The starting design is a 119-residue nanobody against the iron-sulfur cluster assembly protein CyaY from Burkholderiales, and it sits across a set of target strands and their adjoining loops. Every structure and binding outcome here is computed rather than measured.

Target sequence: MNDLPQTDYLSLADAMLSRVEAAADAVDIDSKREGSVLTLELDNDEKIIINLQAPLQELWLASKSGAHHFRYGAGQWLDTRSGLRFEDLVQQAVRQQGGPLLAPL

Starting nanobody: EVQLVESGGGVVQPGGSLRLSCAASGFTLSEHPMYWYRQAAGIERELIASIFKSGSTKYVDSVKGRFTISRDNSENTMYLQMNSLRAEDTGLYYCATDLVEGGLATEVWGQGTLVTVSS

A model of the two together, with the target as the first chain:
Amino acid sequence: MNDLPQTDYLSLADAMLSRVEAAADAVDIDSKREGSVLTLELDNDEKIIINLQAPLQELWLASKSGAHHFRYGAGQWLDTRSGLRFEDLVQQAVRQQGGPLLAPL
Amino acid sequence: EVQLVESGGGVVQPGGSLRLSCAASGFTLSEHPMYWYRQAAGIERELIASIFKSGSTKYVDSVKGRFTISRDNSENTMYLQMNSLRAEDTGLYYCATDLVEGGLATEVWGQGTLVTVSS
């Protein structure tokens, strides 16, 4: 069994959203947080949305290039399909939509 | 209307073959990564095969060399060719993807098609 206690999942997911907010702020990417949803607004009005999917204990990333689902394990948020790291896929999404790379997460 | 519909399931003897189809409507299948999952009785649904936008594929170890995922863009349809079937391949097979609408990801699942491998 790999499920986290729900309080641990919520804490880890909230911390990652806060880290993305700080990383975006450091490079002047506008962000808006509404509860469990964080929206990055790029200069060309393109959006990247990161949100919690609490019933699944997942973190989701949506951008013009597609969507990814992440689960936490062994200290990392990893894509449930590709196995790639959340940090790498967020940076890829920002780059593909023409934004400056985020500060290191 | 966005929809995925699986077909091609049935009863087959061990060592046999089946080809599953996943017909997509309401979106262009080749513009999204597409996935096959299976669910055996009493077990969580598991990802078994992926085909990415580039056409590259990925498989779990238990099906490598036996299953082949493919797509036909002119028919907006994905396939799973299953060869050398085993009893442990019995289960409900689903195709799935994510769409991004209004900036949010939404899962799209088919209804599933049943594969039974029995002697």

Numbering is sequential along each chain and follows no antibody scheme. In the binder's CDR3, Asp98 forms a salt bridge with target Arg81, hydrogen-bonds to target His69 and rests against target Ala67. Binder Val100 lies on target Ala62 and Gly66, Leu104 on target Ile49, Ala105 on target Trp60, and Glu107 on target Trp60 and His69. The binder's Tyr35, Tyr37 and Leu47 gather around target Arg81, while its Lys53 and Lys58 hydrogen-bond to the backbone of target loops. Each design is made from the best so far, called the template, and compared with it.

The first design changes Lys53 to Ala and Asp98 to Arg. The lysine bonds to the backbone of target Ser65, and the aspartate engages target Ala67, His69 and Arg81. Predicted affinity is far lower, and no reliable pose emerges. An arginine facing target Arg81 would probably turn attraction into repulsion, though the lost lysine may also matter.

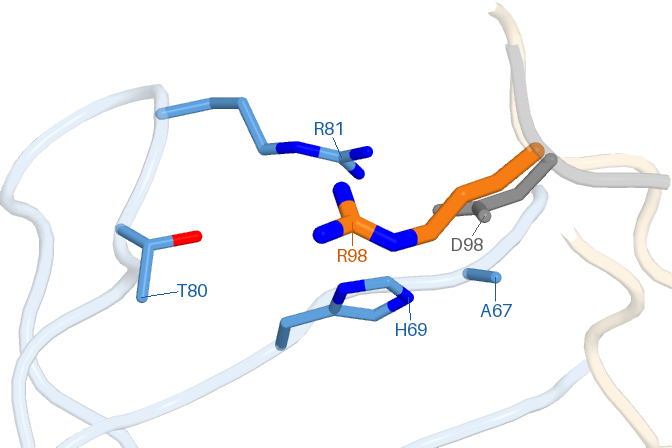
Asp98 to Arg, overlaid on the template's pose, with the old side chain gray, the new one orange, and target Ala67, His69, Thr80 and Arg81 blue. Dashes in these pictures mark polar contacts in a single prediction; the description keeps to bonds found in a majority of the models.

Ser54 to Asp alters a CDR2 residue with no lasting contact with the target. Computed binding goes up, and this design becomes the template. The aspartate finds no steady partner either, so the contacts do not explain the gain.

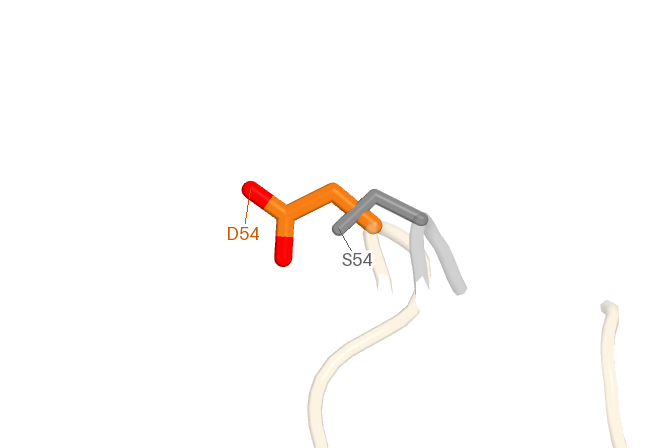
Ser54 to Asp, with no target residue near enough to draw.

Ala105 to Tyr replaces the methyl group that rests on target Trp60. The substitution is expected to hurt badly, and the binder can no longer be placed with confidence. Aromatic rings often pair well, but a space suited to alanine probably cannot hold a tyrosine.

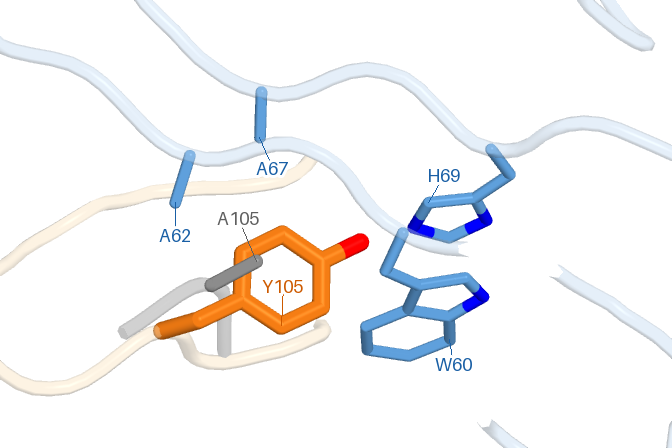
Ala105 to Tyr, overlaid on the template's pose beside target Trp60, Ala62, Ala67 and His69.

The next design combines Tyr35 to Glu with Lys58 to Leu. The CDR1 tyrosine lies against target Arg81, and the CDR2 lysine bonds to the backbone of target Ser82. Computed binding goes down sharply, leaving no dependable pose. Leucine's side chain cannot donate that hydrogen bond, and glutamate lacks the tyrosine's flat face despite its complementary charge. Either loss could be responsible.

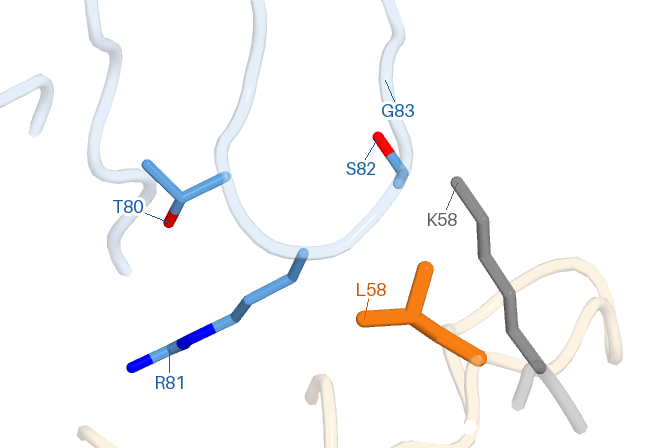
Lys58 to Leu, near target Thr80, Arg81, Ser82 and Gly83.

Leu104 to Phe changes the CDR3 side chain that meets target Ile49. It is expected to enhance affinity, and it joins Asp54 in the template. The ring keeps that contact and also reaches target Val37, so it probably helps by covering more of the hydrophobic patch on these strands.

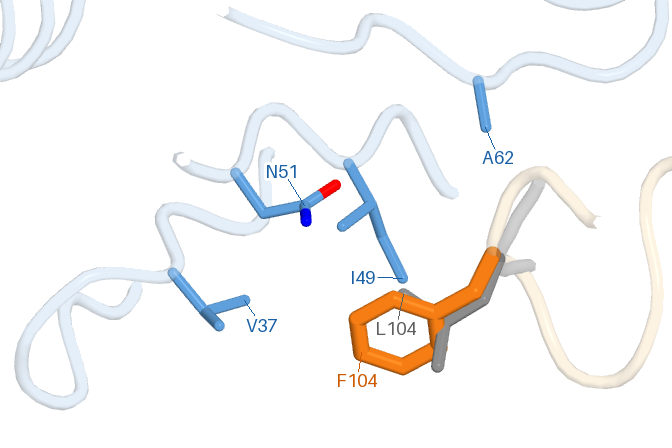
Leu104 to Phe, with target Val37, Ile49, Asn51 and Ala62.

Leu99 to Ile moves the branch point of a CDR3 side chain that has no regular target partner. Predicted affinity is about the same, and the template is kept. Isoleucine also stays out of the interface, which fits the lack of effect.

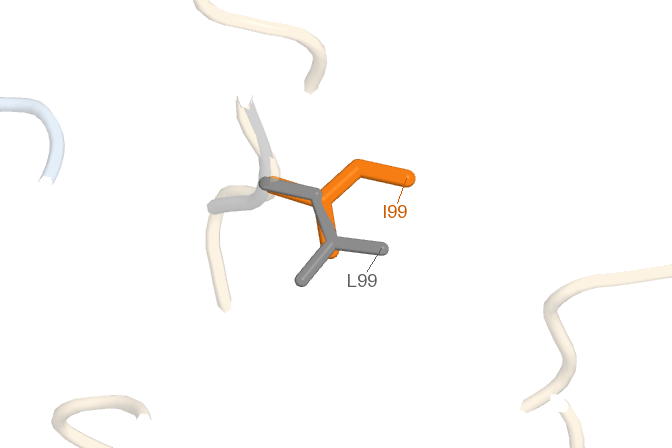
Leu99 to Ile, with no target residue in drawing range.

Asp98 to Gly comes together with Gly103 to Arg. The aspartate holds target Ala67, His69 and Arg81, while Gly103 only grazes target Ile49 and Ala62. The pair is expected to reduce affinity greatly. The binder shifts to a different pose, with Gly98 brushing target Leu101 and Pro104, and Arg103 brushing target Gln92 and Arg95. Losing the salt bridge, crowding position 103, or both could have dislodged it.

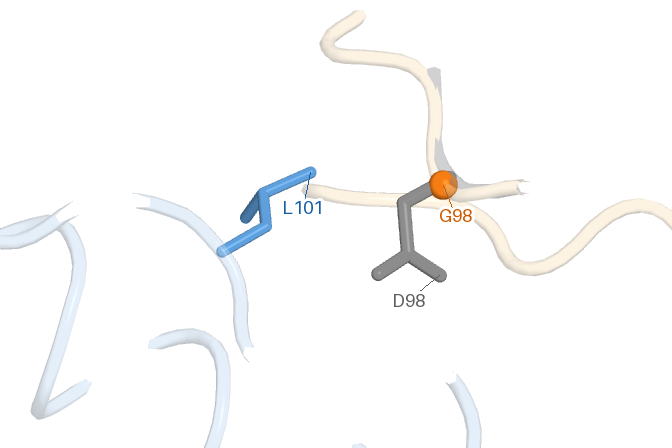
Asp98 to Gly near target Leu101, with the earlier binder superimposed on the new pose.

Asp98 to Glu keeps the charge that faces target His69 and Arg81 and lengthens the side chain by one carbon. Predicted affinity is much lower. Glutamate retains the aspartate's interactions, but binder Tyr37 loses its hydrogen bond to target Arg81, and Phe104 leaves target Val37 and Ile49. New packing of binder Lys58 on target Ser82 and of Val100 on target Ala67 does not compensate. The longer acid seems to keep its partners at the cost of the surrounding fit.

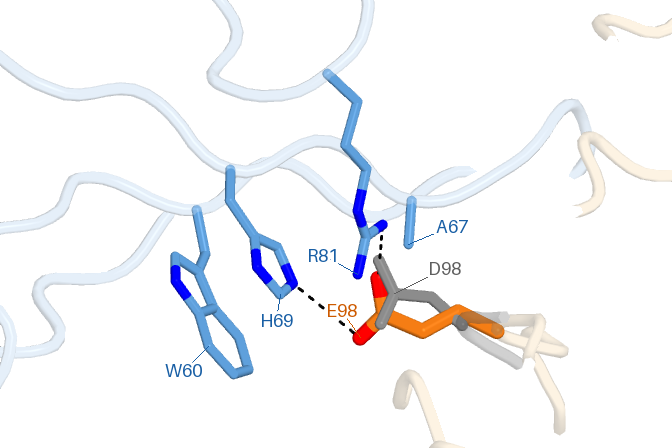
Asp98 to Glu, among target Trp60, Ala67, His69 and Arg81.

Gly102 to Asp puts an acid where the binder just skims target Ile49. Computed binding is essentially unchanged, so the glycine stays. The aspartate makes the same faint contact, suggesting that it has room but nothing to gain.

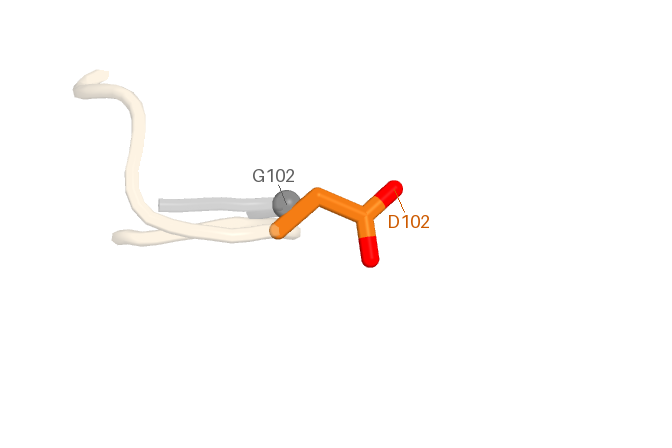
Gly102 to Asp, with no target residue close enough to appear.

Val100 to His replaces the compact side chain lying on target Ala62 and Gly66. Computed binding falls steeply, and the binder's placement becomes uncertain. Such small target residues allow a close, nonpolar fit, for which histidine is probably too large or too polar.

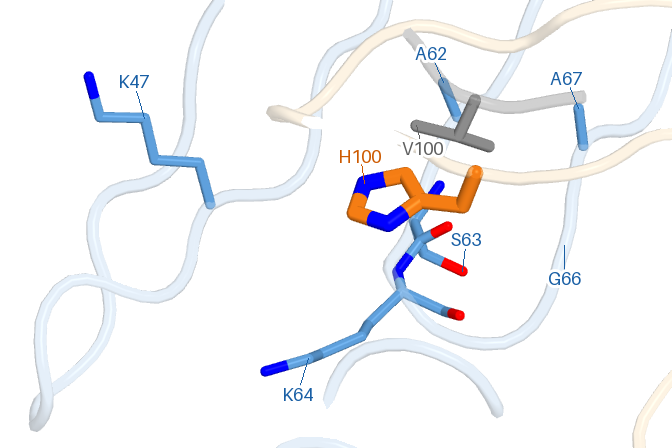
Val100 to His, with target Lys47, Ala62, Ser63, Lys64, Gly66 and Ala67.

Phe104 to Val exchanges the ring on target Val37 and Ile49 for a short, branched group. This is expected to hurt. Valine holds no steady contact, and binder Asp98 stops packing against target His69, although Val100 picks up target Ala67. Alongside the leucine and phenylalanine results, this suggests that a hydrophobic residue here also needs reach.

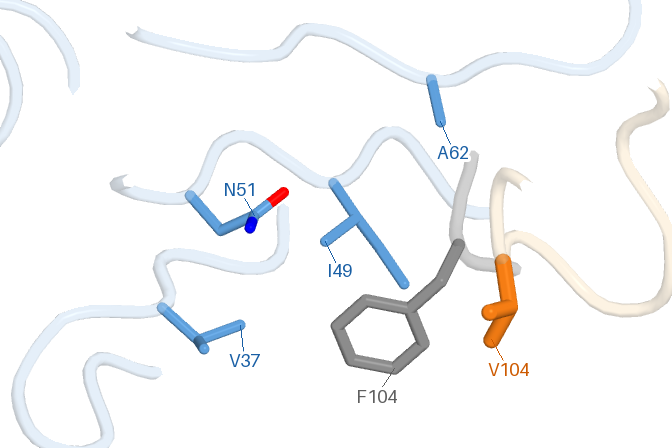
Phe104 to Val, beside target Val37, Ile49, Asn51 and Ala62.

Another design pairs Ser30 to Gly, in CDR1, with Leu99 to Ile. Neither original residue touches the target consistently. Predicted affinity stays about level, and neither substitution is adopted. The new residues also lack steady contacts, which likely explains the tolerance.

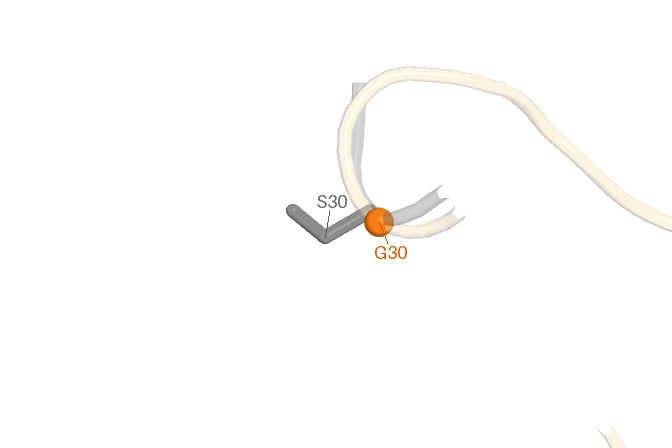
Ser30 to Gly, with no target residue nearby to show.

Gly103 to Ile adds a branched side chain where CDR3 passes lightly over target Ile49 and Ala62. It is expected to reduce affinity severely. The isoleucine does pack against target Lys47 and Ile49, so contacts alone do not account for the loss. The loop may depend on a backbone shape that glycine adopts more easily.

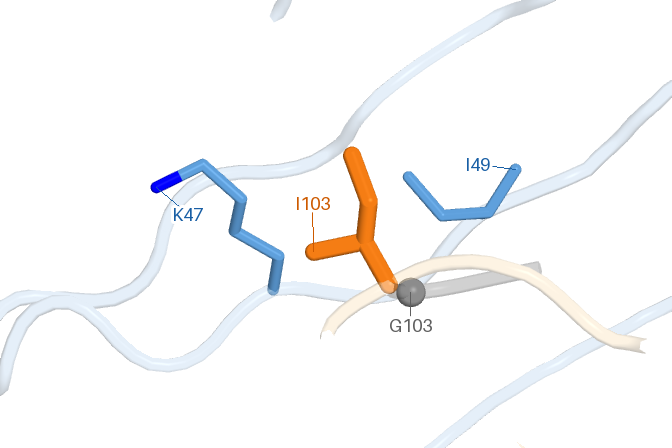
Gly103 to Ile, next to target Lys47 and Ile49.

Ser30 to Gly is then combined with Gly102 to Asp. The serine has no stable partner, and Gly102 grazes target Ile49. Computed binding hardly moves, and the template stands. Gly30 remains unengaged and Asp102 keeps the glancing contact, consistent with both lying at the margins of the interface.

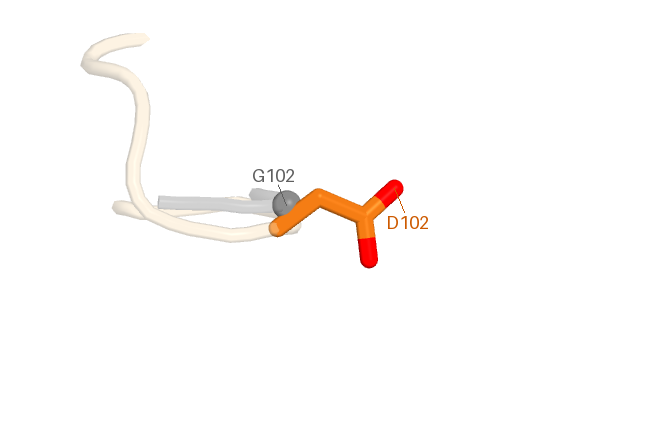
Gly102 to Asp in the paired design, with no target residue near enough to draw.

Leu99 to Ile and Thr106 to His change two CDR3 residues that have no lasting hold on the target. Predicted affinity is higher, and both substitutions enter the template. Neither new side chain makes a steady contact, so the cause is unclear. Since Ile99 alone makes little difference, the gain probably comes from His106, by itself or in concert with the isoleucine.

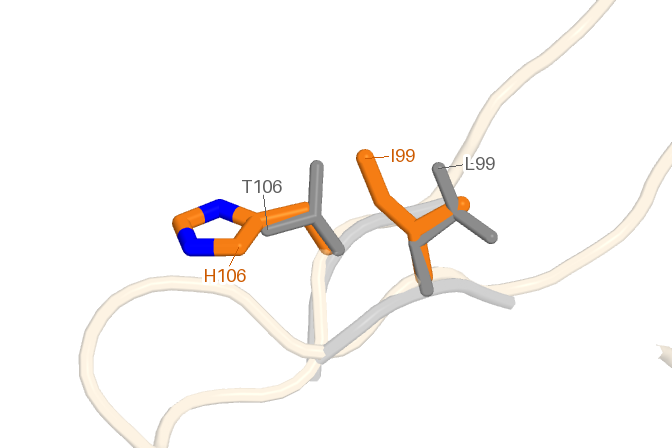
Leu99 to Ile and Thr106 to His, with no target residue in drawing range.

On this template, Gly102 to Asp again replaces the glycine that skims target Ile49. It is expected neither to help nor to hurt, and is left out. The contact remains marginal, so the changes nearby in the loop apparently give the acid no new role.

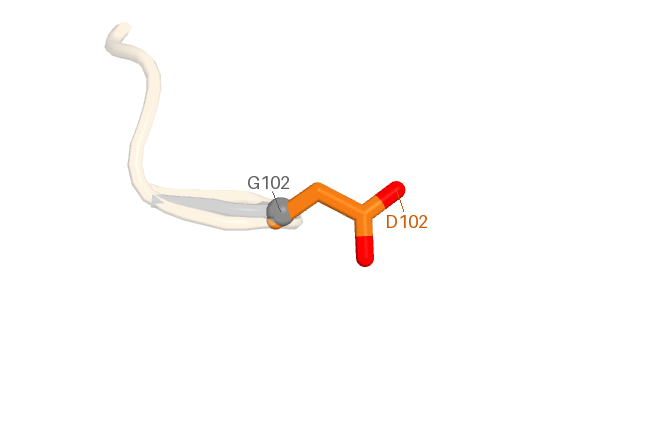
Gly102 to Asp on the updated template, with no target residue close enough to show.

Tyr35 to Asp is paired with Gly103 to Tyr. The original tyrosine leans on target Arg81, and the glycine lightly meets target Ile49 and Ala62. Computed binding goes down, despite new contacts. Asp35 forms a salt bridge with target Arg81, which binder Pro33 and Phe52 now also touch, and Tyr103 lies against target Glu46, Lys47 and Ile49. Meanwhile binder Tyr37 loses its hydrogen bond to that arginine, and Val100 trades target Ala62 for Ala67. The rearrangement seems to cost more than it adds, but neither substitution can be singled out.

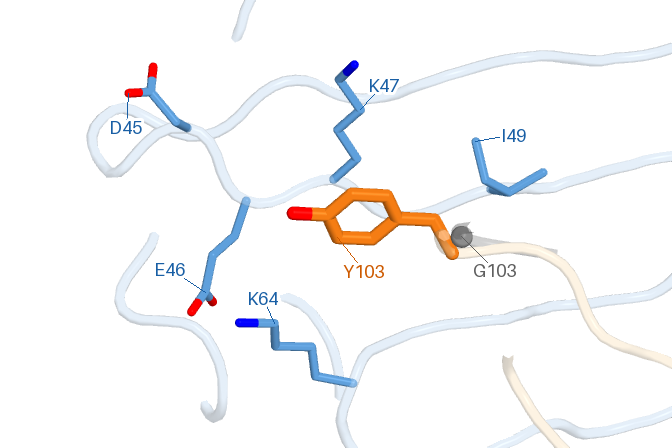
Gly103 to Tyr, with target Asp45, Glu46, Lys47, Ile49 and Lys64.

Tyr35 to Ile and Phe52 to Trp alter the rings that, in the template, rest on target Arg81 and Ser82 respectively. Predicted affinity is far lower. Ile35 still touches the arginine and Trp52 reaches both target residues, so the contacts offer no clear explanation. Isoleucine may be a poor substitute for a flat ring against arginine, or tryptophan may crowd the target loop.

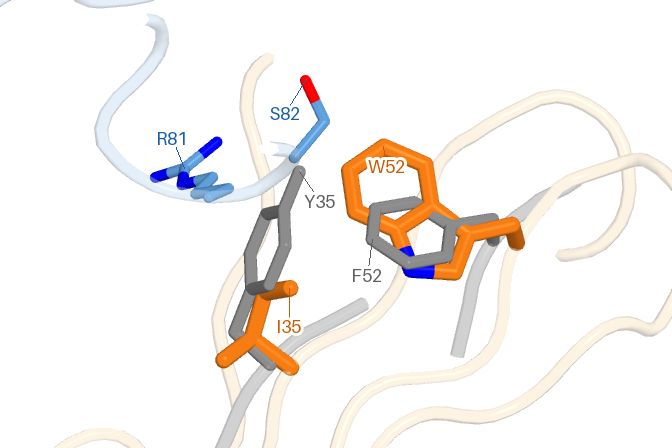
Phe52 to Trp and Tyr35 to Ile, beside target Arg81 and Ser82.

The best design overall carries Ser54 to Asp, Leu99 to Ile, Leu104 to Phe and Thr106 to His. Its predicted affinity is far higher than that of the starting nanobody, and its interface is modelled with confidence.

Final sequence: EVQLVESGGGVVQPGGSLRLSCAASGFTLSEHPMYWYRQAAGIERELIASIFKDGSTKYVDSVKGRFTISRDNSENTMYLQMNSLRAEDTGLYYCATDIVEGGFAHEVWGQGTLVTVSS

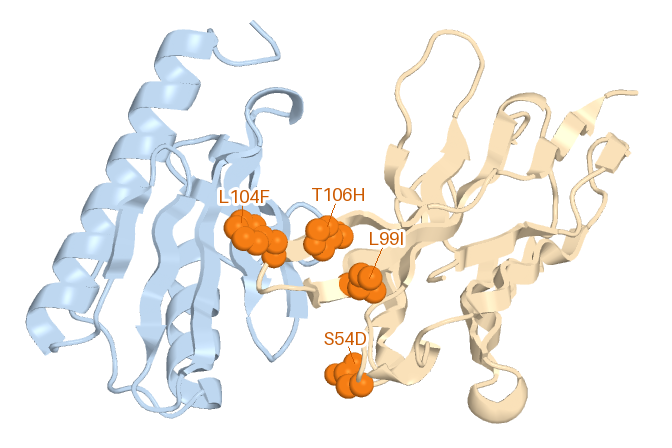
The whole final complex, with the target pale blue, the binder pale orange and the side chains that differ from the start as orange spheres.

The predictions favor a binder that grips target Arg81 and His69 while covering the hydrophobic patch at target Val37 and Ile49. That calls for aspartate at binder position 98, where even glutamate fares badly, and a large hydrophobic side chain at 104, where phenylalanine is the best of those tried. They also favor compact residues in between and alongside: binder Val100 against target Ala62 and Gly66, Ala105 against target Trp60, and glycine at 103.

Around target Arg81, the favored design keeps binder Tyr35, Tyr37 and Leu47, with Phe52, Lys53 and Lys58 holding the target loops. The evidence here is less direct, because Tyr37 and Leu47 are never varied and the others change only in pairs. Binder Glu107, on target Trp60 and His69, is also untested. Asp54 and the Ile99 and His106 pair are worth keeping for their predicted benefit, although no contact explains it, and positions 30 and 102 tolerate the substitutions tried. The predictions argue against replacing Asp98, shortening residue 104, or adding bulk at 100, 103 or 105, and they show that a design can gain contacts while its computed binding falls.